A tyrosine in the loops of the target, a bacterial pentapeptide repeat-containing protein, sits at the center of the site, where it meets both a strand and a helix of a 75-residue minibinder.

Target sequence: MTRFSLVLTALLFVAAQSFGFSPSDVDSLLKQVAKQKERIICNRCDLSAAKLTDIDLSYADLRGANLSRANLRNADLRETDLREASLRDANLSYAILRGAIFCNTVLPDGGVSNKDC

Starting binder sequence: MIKLSEKEKEELKKVIPRLEKLANSSDEELRKAVISGPEGSYIYYDEEIGMLFPISNHEDAKKVIEEIKKQLAEQ

Predicted structure:
């Protein structure tokens, strides 16, 4: 491995960490949504800063997921399990959250909800 | 796009008069009705339908009313 190749590899690794999200977890989530066959499961996945506008996450298992700074505008979060998830700085404008489960869940303002513990 | 049941569509229609009341309220009443959102913004949570609306001021309440009417027309 040349010095140039190591530098490029390090730069790509740093860039991915600097954005605070995992492209593979987002891709996995979107594939599950596209299939529409089974319950969506993304436990403890890194969805930080993800573009998830208009997404249907109803009934999903998102326990421990990092949704910090995610764009969830117009998302369907009905009956979603958000226990231990973080929505810090997430955009939830026009999202519907009826029946979503909040326990140790970080809200967009950084506060914690234990509504359903 | 969220697909609303017929019951949920009726509930969303009832959000409009609640938002009209908010749009015509005092600054004090508006401030009590909204909660902090991301980056210093404010949101209104409507507990009857379980939806969040981006409302930091009275003009935002009017804009949200128009968006709700648009969404209902597209259902």
């Amino acid at each position: 491995m040349t010095r140039f190749s190591l530098v490029l590899t390090a730069l790509l690794f740093v860039a991915a960490q600097s954005f605070g999200f995992s492209p593979s977890d987002v891709d996995s989530l979107l594939k599950q949504v596209a299939k529409q066959k089974e319950r969506i499961i993304c436990n403890r996945c890194d969805l930080s800063a993800a573009k998830l506008t208009d997404i249907d996450l109803s009934y999903a298992d998102l326990r421990g997921a990092n949704l910090s700074r995610a764009n969830l505008r117009n998302a369907d979060l009905r009956e979603t399990d958000l226990r231990e998830a973080s929505l810090r700085d997430a955009n939830l404008s026009y999202a519907i959250l009826r029946g979503a489960i909040f326990c140790n869940t970080v809200l967009p303002d950084g506060g914690v909800s234990n509504k359903d513990c | 796009m969220i697909k609303l049941s017929e019951k949920e569509k009726e509930e969303l229609k009832k959000v409009i008069p609640r938002l009209e009341k908010l749009a015509n309220s005092s600054d004090e009443e508006l401030r009590k009705a909204v909660i902090s959102g991301p980056e210093g913004s404010y949101i209104y949570y409507d507990e009857e339908i379980g939806m969040l609306f981006p409302i930091s001021n009275h003009e935002d309440a009017k804009k949200v009313i128009e968006e709700i009417k648009k969404q209902l027309a597209e259902q």

In the starting complex, this tyrosine, Y94, and its target neighbors A95 and L97 form backbone hydrogen bonds with the binder's third strand. The binder's N-terminal loop lies against a patch that includes target I96, and glutamates on its first helix pair with target R78 and R98. All structures and outcomes here come from computer prediction, and none from experiment. Each variant is compared with the parent sequence, meaning the best design up to that point.

The first variant carries G50E, at a glycine in the binder's third strand whose backbone hydrogen-bonds to that of target L97. The mutation is predicted to boost binding. E50 keeps the hydrogen bond and also rests against target R98, where an acidic side chain probably suits the positive charge. G50E joins the parent sequence.

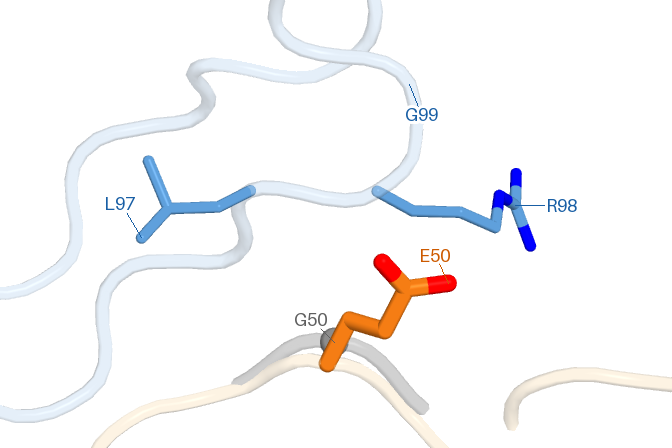
G50E beside target L97, R98 and G99, with the old side chain in gray, the new one in orange and target residues in blue. These views use one predicted model apiece and draw its polar contacts as dashes; only those that persist from model to model count as bonds in the text.

Farther along the strand, F53L replaces a phenylalanine that leans on target Y94. Computed binding goes down sharply, and the binder can no longer be placed reliably on the target. Leucine is also hydrophobic, so the loss suggests that the size or flat face of the ring matters here.

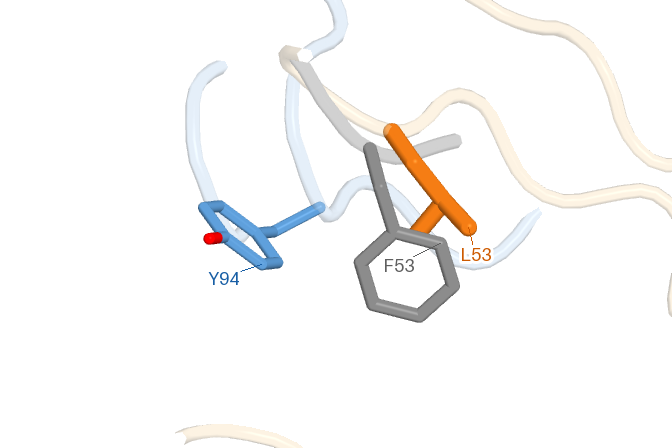
F53L next to target Y94.

In the binder's third helix, E67Q alters another residue in contact with target Y94. This variant is predicted to bind far worse, with no dependable model of the complex. Glutamine has nearly the shape of glutamate, which points to a role for the charge, although the tyrosine contact alone does not explain it.

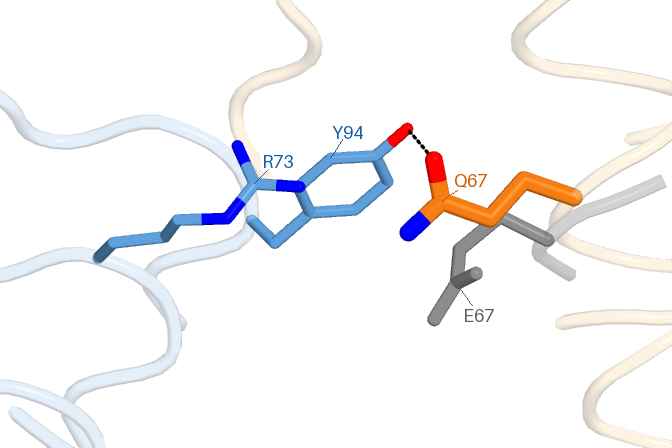
E67Q with target R73 and Y94.

I2K changes the binder's N-terminal loop, where isoleucine nestles against target N74, A75, D76 and I96. The mutation is predicted to be severely damaging and leaves the binding geometry uncertain. Lysine could in principle pair with D76, but it probably replaces a compact nonpolar group poorly beside A75 and I96.

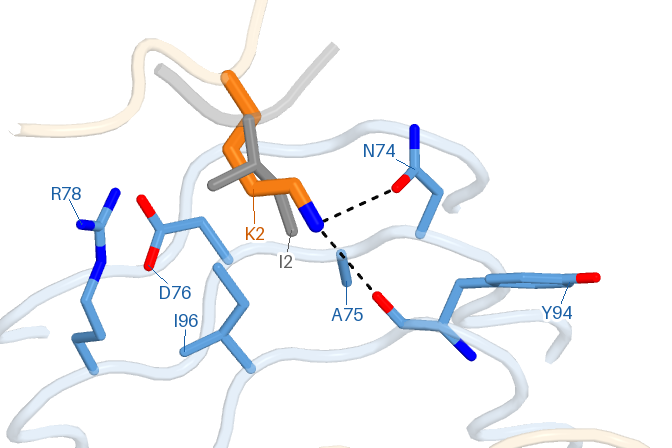
I2K among target N74, A75, D76, R78, Y94 and I96.

The next variant combines M1E, P38I and L52M. Binder M1 grazes target D54, P38 in the first strand contacts target D89, and L52 lies against target L92 and L97 while pairing with the backbone of Y94 and A95. The combination is computed to be highly unfavorable. No trustworthy complex emerges, and the loss cannot be assigned to any one mutation.

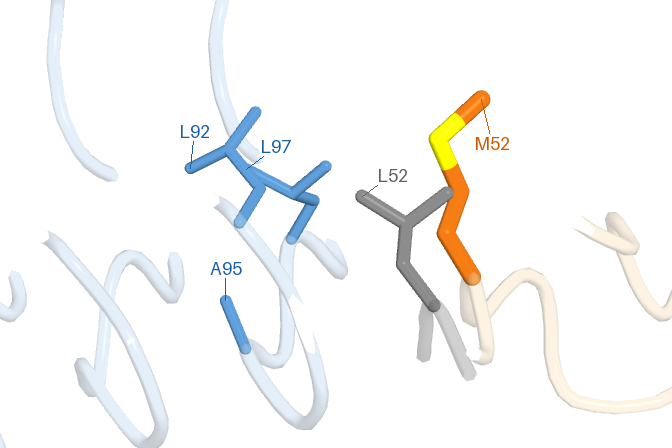
L52M overlaid on the parent's pose, with target L92, A95 and L97.

M51L affects a third-strand methionine that touches target Y94, A95 and I96. It is predicted to diminish binding greatly, and the new contacts cannot be determined. A flexible, unbranched methionine may follow this surface in a way that the branched leucine cannot.

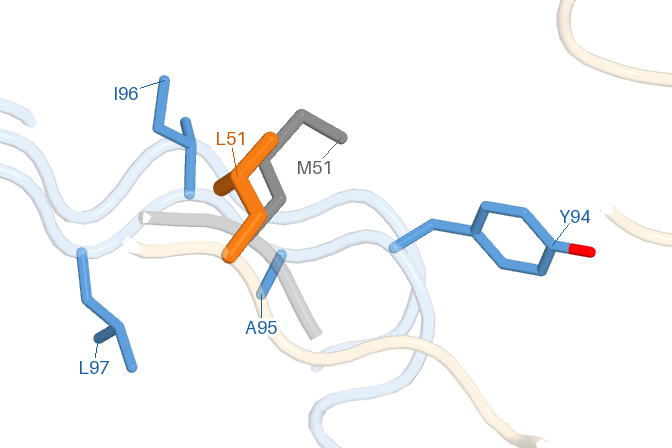
M51L overlaid on the parent's pose, with target Y94, A95, I96 and L97.

On the same strand, P54A removes a proline that sits against target S93 and Y94. Computed binding drops steeply, and the binder has no well-defined position. Alanine offers less surface and allows more backbone freedom, and either could account for the result.

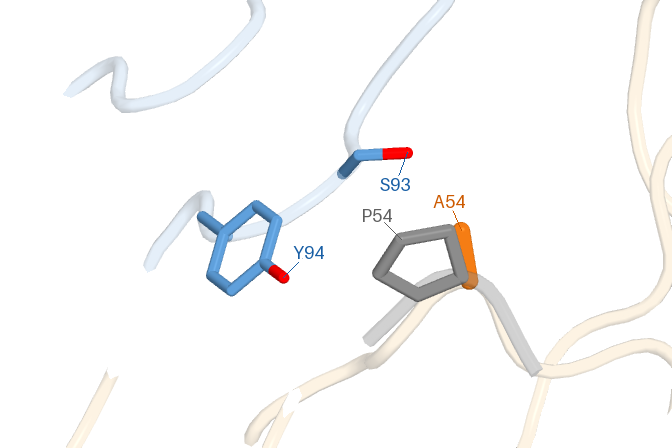
P54A superimposed on the parent's pose, beside target S93 and Y94.

I2M returns to the binder isoleucine that contacts target N74, A75, D76 and I96. The variant is predicted to bind much worse, again without a reliable arrangement of the two chains. Since methionine and lysine both fare poorly, hydrophobicity alone seems insufficient, and the branched shape of isoleucine may be what fits.

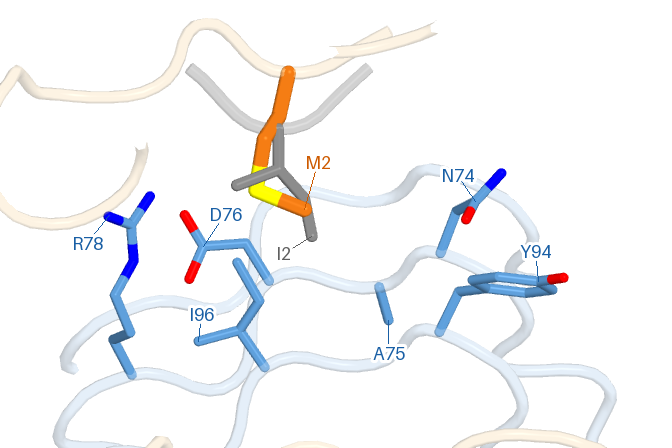
I2M among target N74, A75, D76, R78, Y94 and I96.

L52T changes only the binder leucine that covers target L92 and L97 and hydrogen-bonds to the backbone of Y94 and A95. It is computed to be strongly unfavorable, and the interface is left unresolved. Threonine generally suits strands, but here it probably gives up nonpolar contact while bringing a hydroxyl close to the target's leucines.

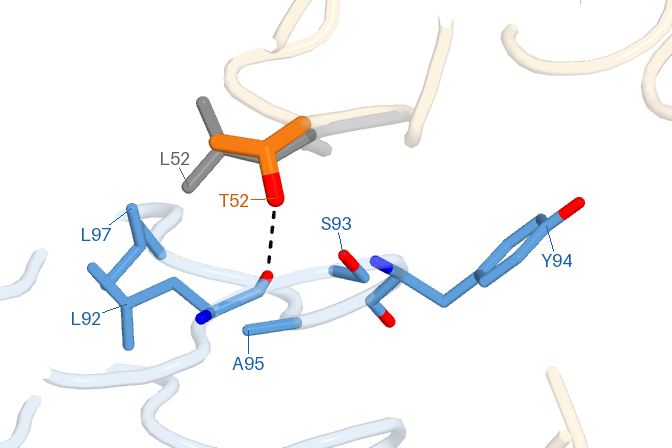
L52T with target L92, S93, Y94, A95 and L97.

P54E puts glutamate in place of the binder proline adjoining target S93 and Y94. The mutation is predicted to be very damaging, and no credible binding mode is found. A longer side chain does not rescue the position, suggesting that the alanine result reflects more than lost bulk.

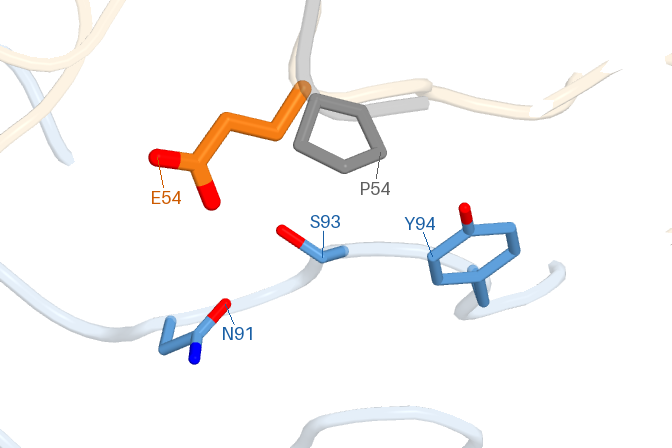
P54E overlaid on the parent's pose, with target N91, S93 and Y94.

E50P replaces the glutamate acquired earlier, which bonds to the backbone of target L97 and contacts R98. Computed binding goes down markedly. Yet P50 retains the backbone bond and touches both residues, while binder E8 gains contact with target R78 and binder K7 comes close to R98. Losing an acid and placing a lysine near that arginine plausibly worsens the charge balance, and proline may also strain the strand.

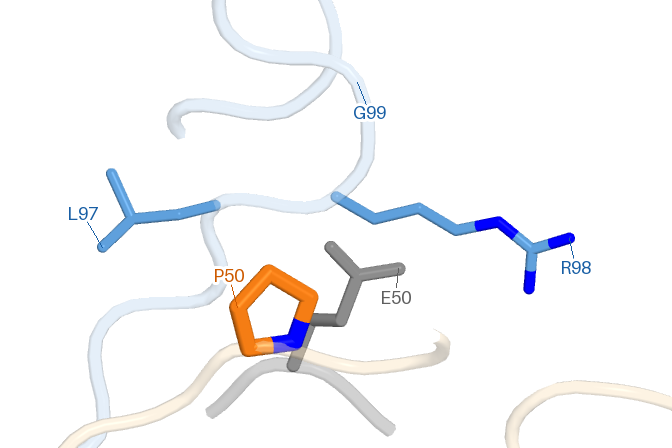
E50P beside target L97, R98 and G99.

P54D introduces aspartate at the binder proline that meets target S93 and Y94. It is predicted to diminish binding severely, leaving the binder's placement in doubt. Alanine, glutamate and aspartate all behave alike, so the likeliest common cause is loss of the proline ring, with its shape and backbone restraint.

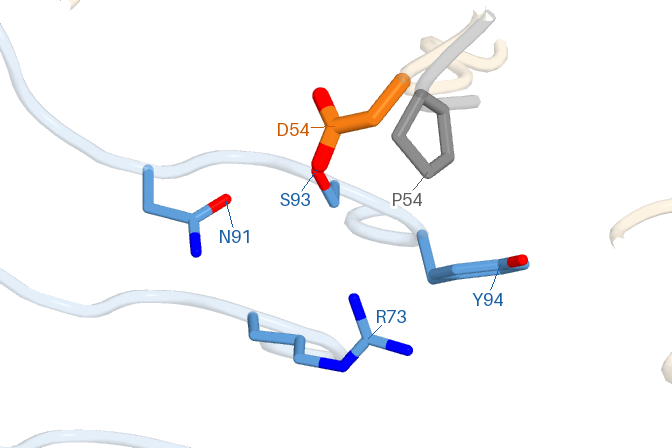
P54D superimposed on the parent's pose, with target R73, N91, S93 and Y94.

L4F enlarges a leucine in the binder's N-terminal loop that has no consistent contact with the target. The variant is predicted to bind far better and becomes the parent sequence. F4 only brushes target I96, too little to explain so large a gain. The ring may help organize the loop that carries binder I2.

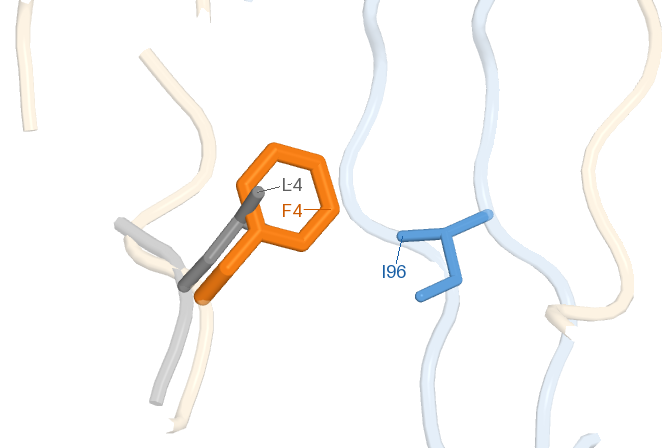
L4F near target I96.

S36P, L52V and K70R are then made together. Binder S36, in the first strand, lightly touches target D109, L52 contacts target L92 and L97, and K70, in the third helix, makes no lasting contact. The set is computed to be favorable, and all three mutations enter the parent sequence. V52 keeps L92 and the backbone bonds to Y94 and A95 but loses L97. P36 still skims D109, R70 remains unengaged, and binder P38 gains contact with target A90. Valine's preference for strands or a stiffer backbone at position 36 could contribute, but neither effect is isolated.

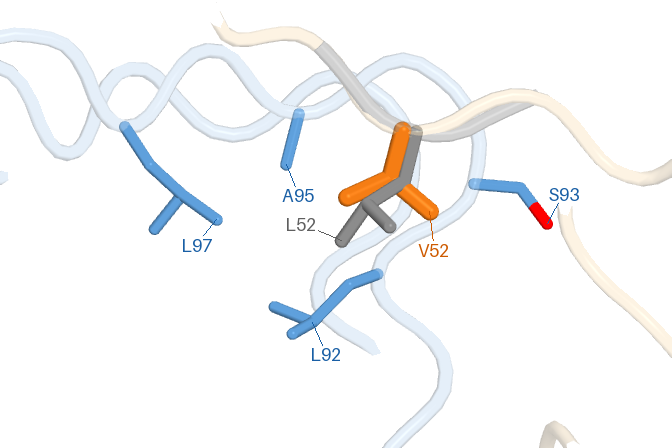
L52V with target L92, S93, A95 and L97.

Another variant combines M1R, K3E and V52H. In the parent sequence, M1 grazes target D54, the backbone of K3 hydrogen-bonds to target R78, and V52 rests on target L92 within the strand pairing. Computed binding goes down. R1 lightly touches D54 and N74, E3 preserves the bond to R78, and H52 keeps the pairing while reaching both L92 and L97. These contacts do not explain the decline; a polar histidine beside leucines may be costly, but either N-terminal mutation could also be responsible.

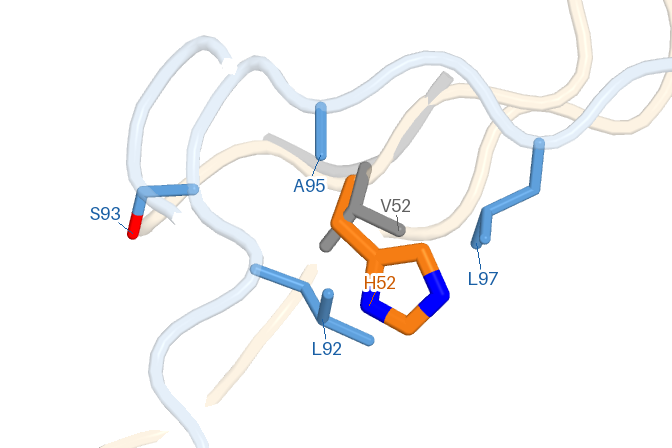
V52H with target L92, S93, A95 and L97.

E8I, E11Q and F53M alter the binder's first helix and third strand at once. In the parent sequence, E8 forms salt bridges with target R78 and R98, E11 pairs with R98, and F53 contacts target Y94. The variant is predicted to bind far worse and yields no interpretable interface. Neutral side chains cannot form those salt bridges, but loss of the aromatic ring might suffice alone, as F53L suggests.

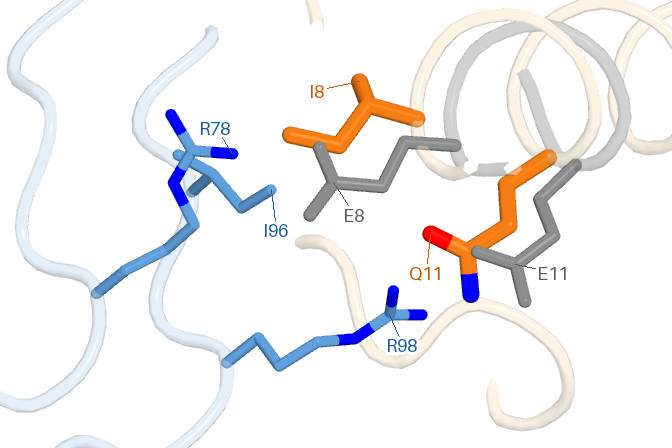
E8I and E11Q overlaid on the parent's pose, with target R78, I96 and R98.

V52T modifies the binder valine that touches target L92 and pairs with the backbone of Y94 and A95. The mutation is predicted to be highly damaging, with no settled position for the binder. Threonine essentially swaps one of valine's methyl groups for a hydroxyl, so polarity is a likelier cause than size, in agreement with L52T.

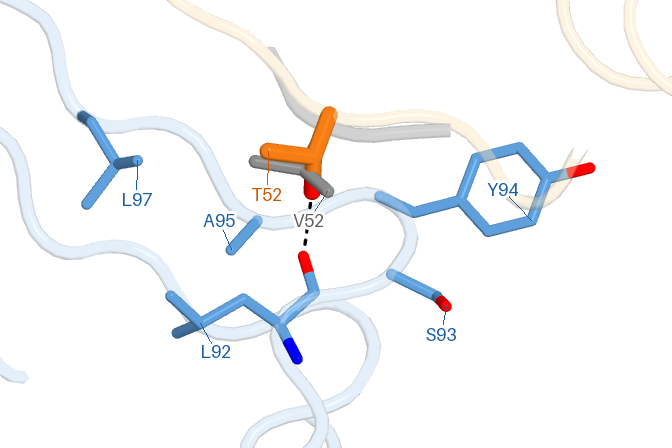
V52T with target L92, S93, Y94, A95 and L97.

Q71V replaces a glutamine in the binder's third helix that hydrogen-bonds to target N74. It is predicted to be tolerated, with essentially unchanged binding, and the parent sequence is retained. V71 makes no persistent target contact, and binder M51 loses touch with target A95, suggesting that both lost interactions are dispensable.

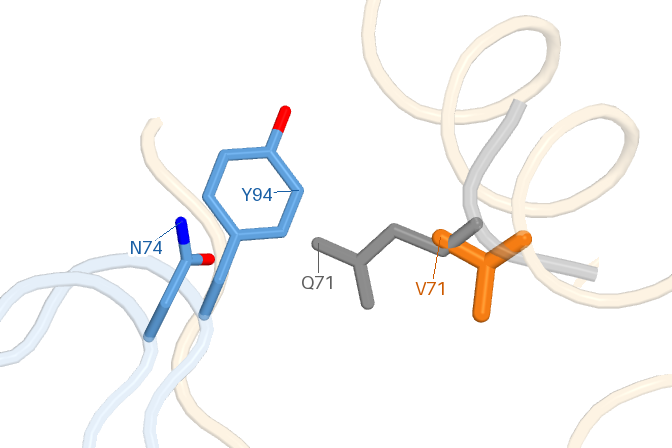
Q71V near target N74 and Y94.

The best design overall carries L4F, S36P, G50E, L52V and K70R. It is predicted to bind far better than the starting design, and its interface is modelled with confidence.

Final binder sequence: MIKFSEKEKEELKKVIPRLEKLANSSDEELRKAVIPGPEGSYIYYDEEIEMVFPISNHEDAKKVIEEIKRQLAEQ

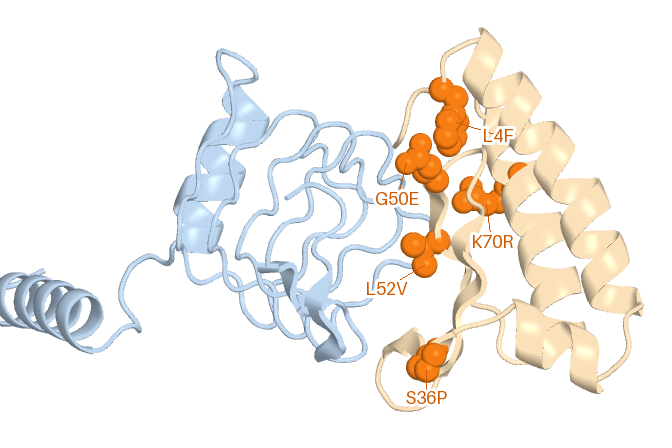
The whole final complex, with the target in pale blue, the binder in pale orange and side chains that differ from the start as orange spheres.

The predictions favor a binder whose third strand pairs with the backbone of target Y94, A95 and L97 and whose side chains fit closely around Y94. That fit calls for methionine at binder position 51, phenylalanine at 53, proline at 54 and glutamate at 67, with V64 also touching the tyrosine. Binder position 52 is best served by a nonpolar valine or leucine against target L92. In the N-terminal loop, the preferred residues are isoleucine at position 2, against target A75, D76 and I96, and phenylalanine at position 4, despite its slight direct contact.

The predictions also favor acidic side chains facing the target's arginines. In the final model, binder E8, E11 and E50 all form salt bridges with target R98, and E8 also pairs with R78, although only position 50 is varied on its own. Binder position 71 appears more permissive. The changes to avoid are threonine at 52, proline at 50, lysine or methionine at 2, removal of the proline at 54, and even the seemingly conservative M51L, F53L and E67Q around the target's tyrosine.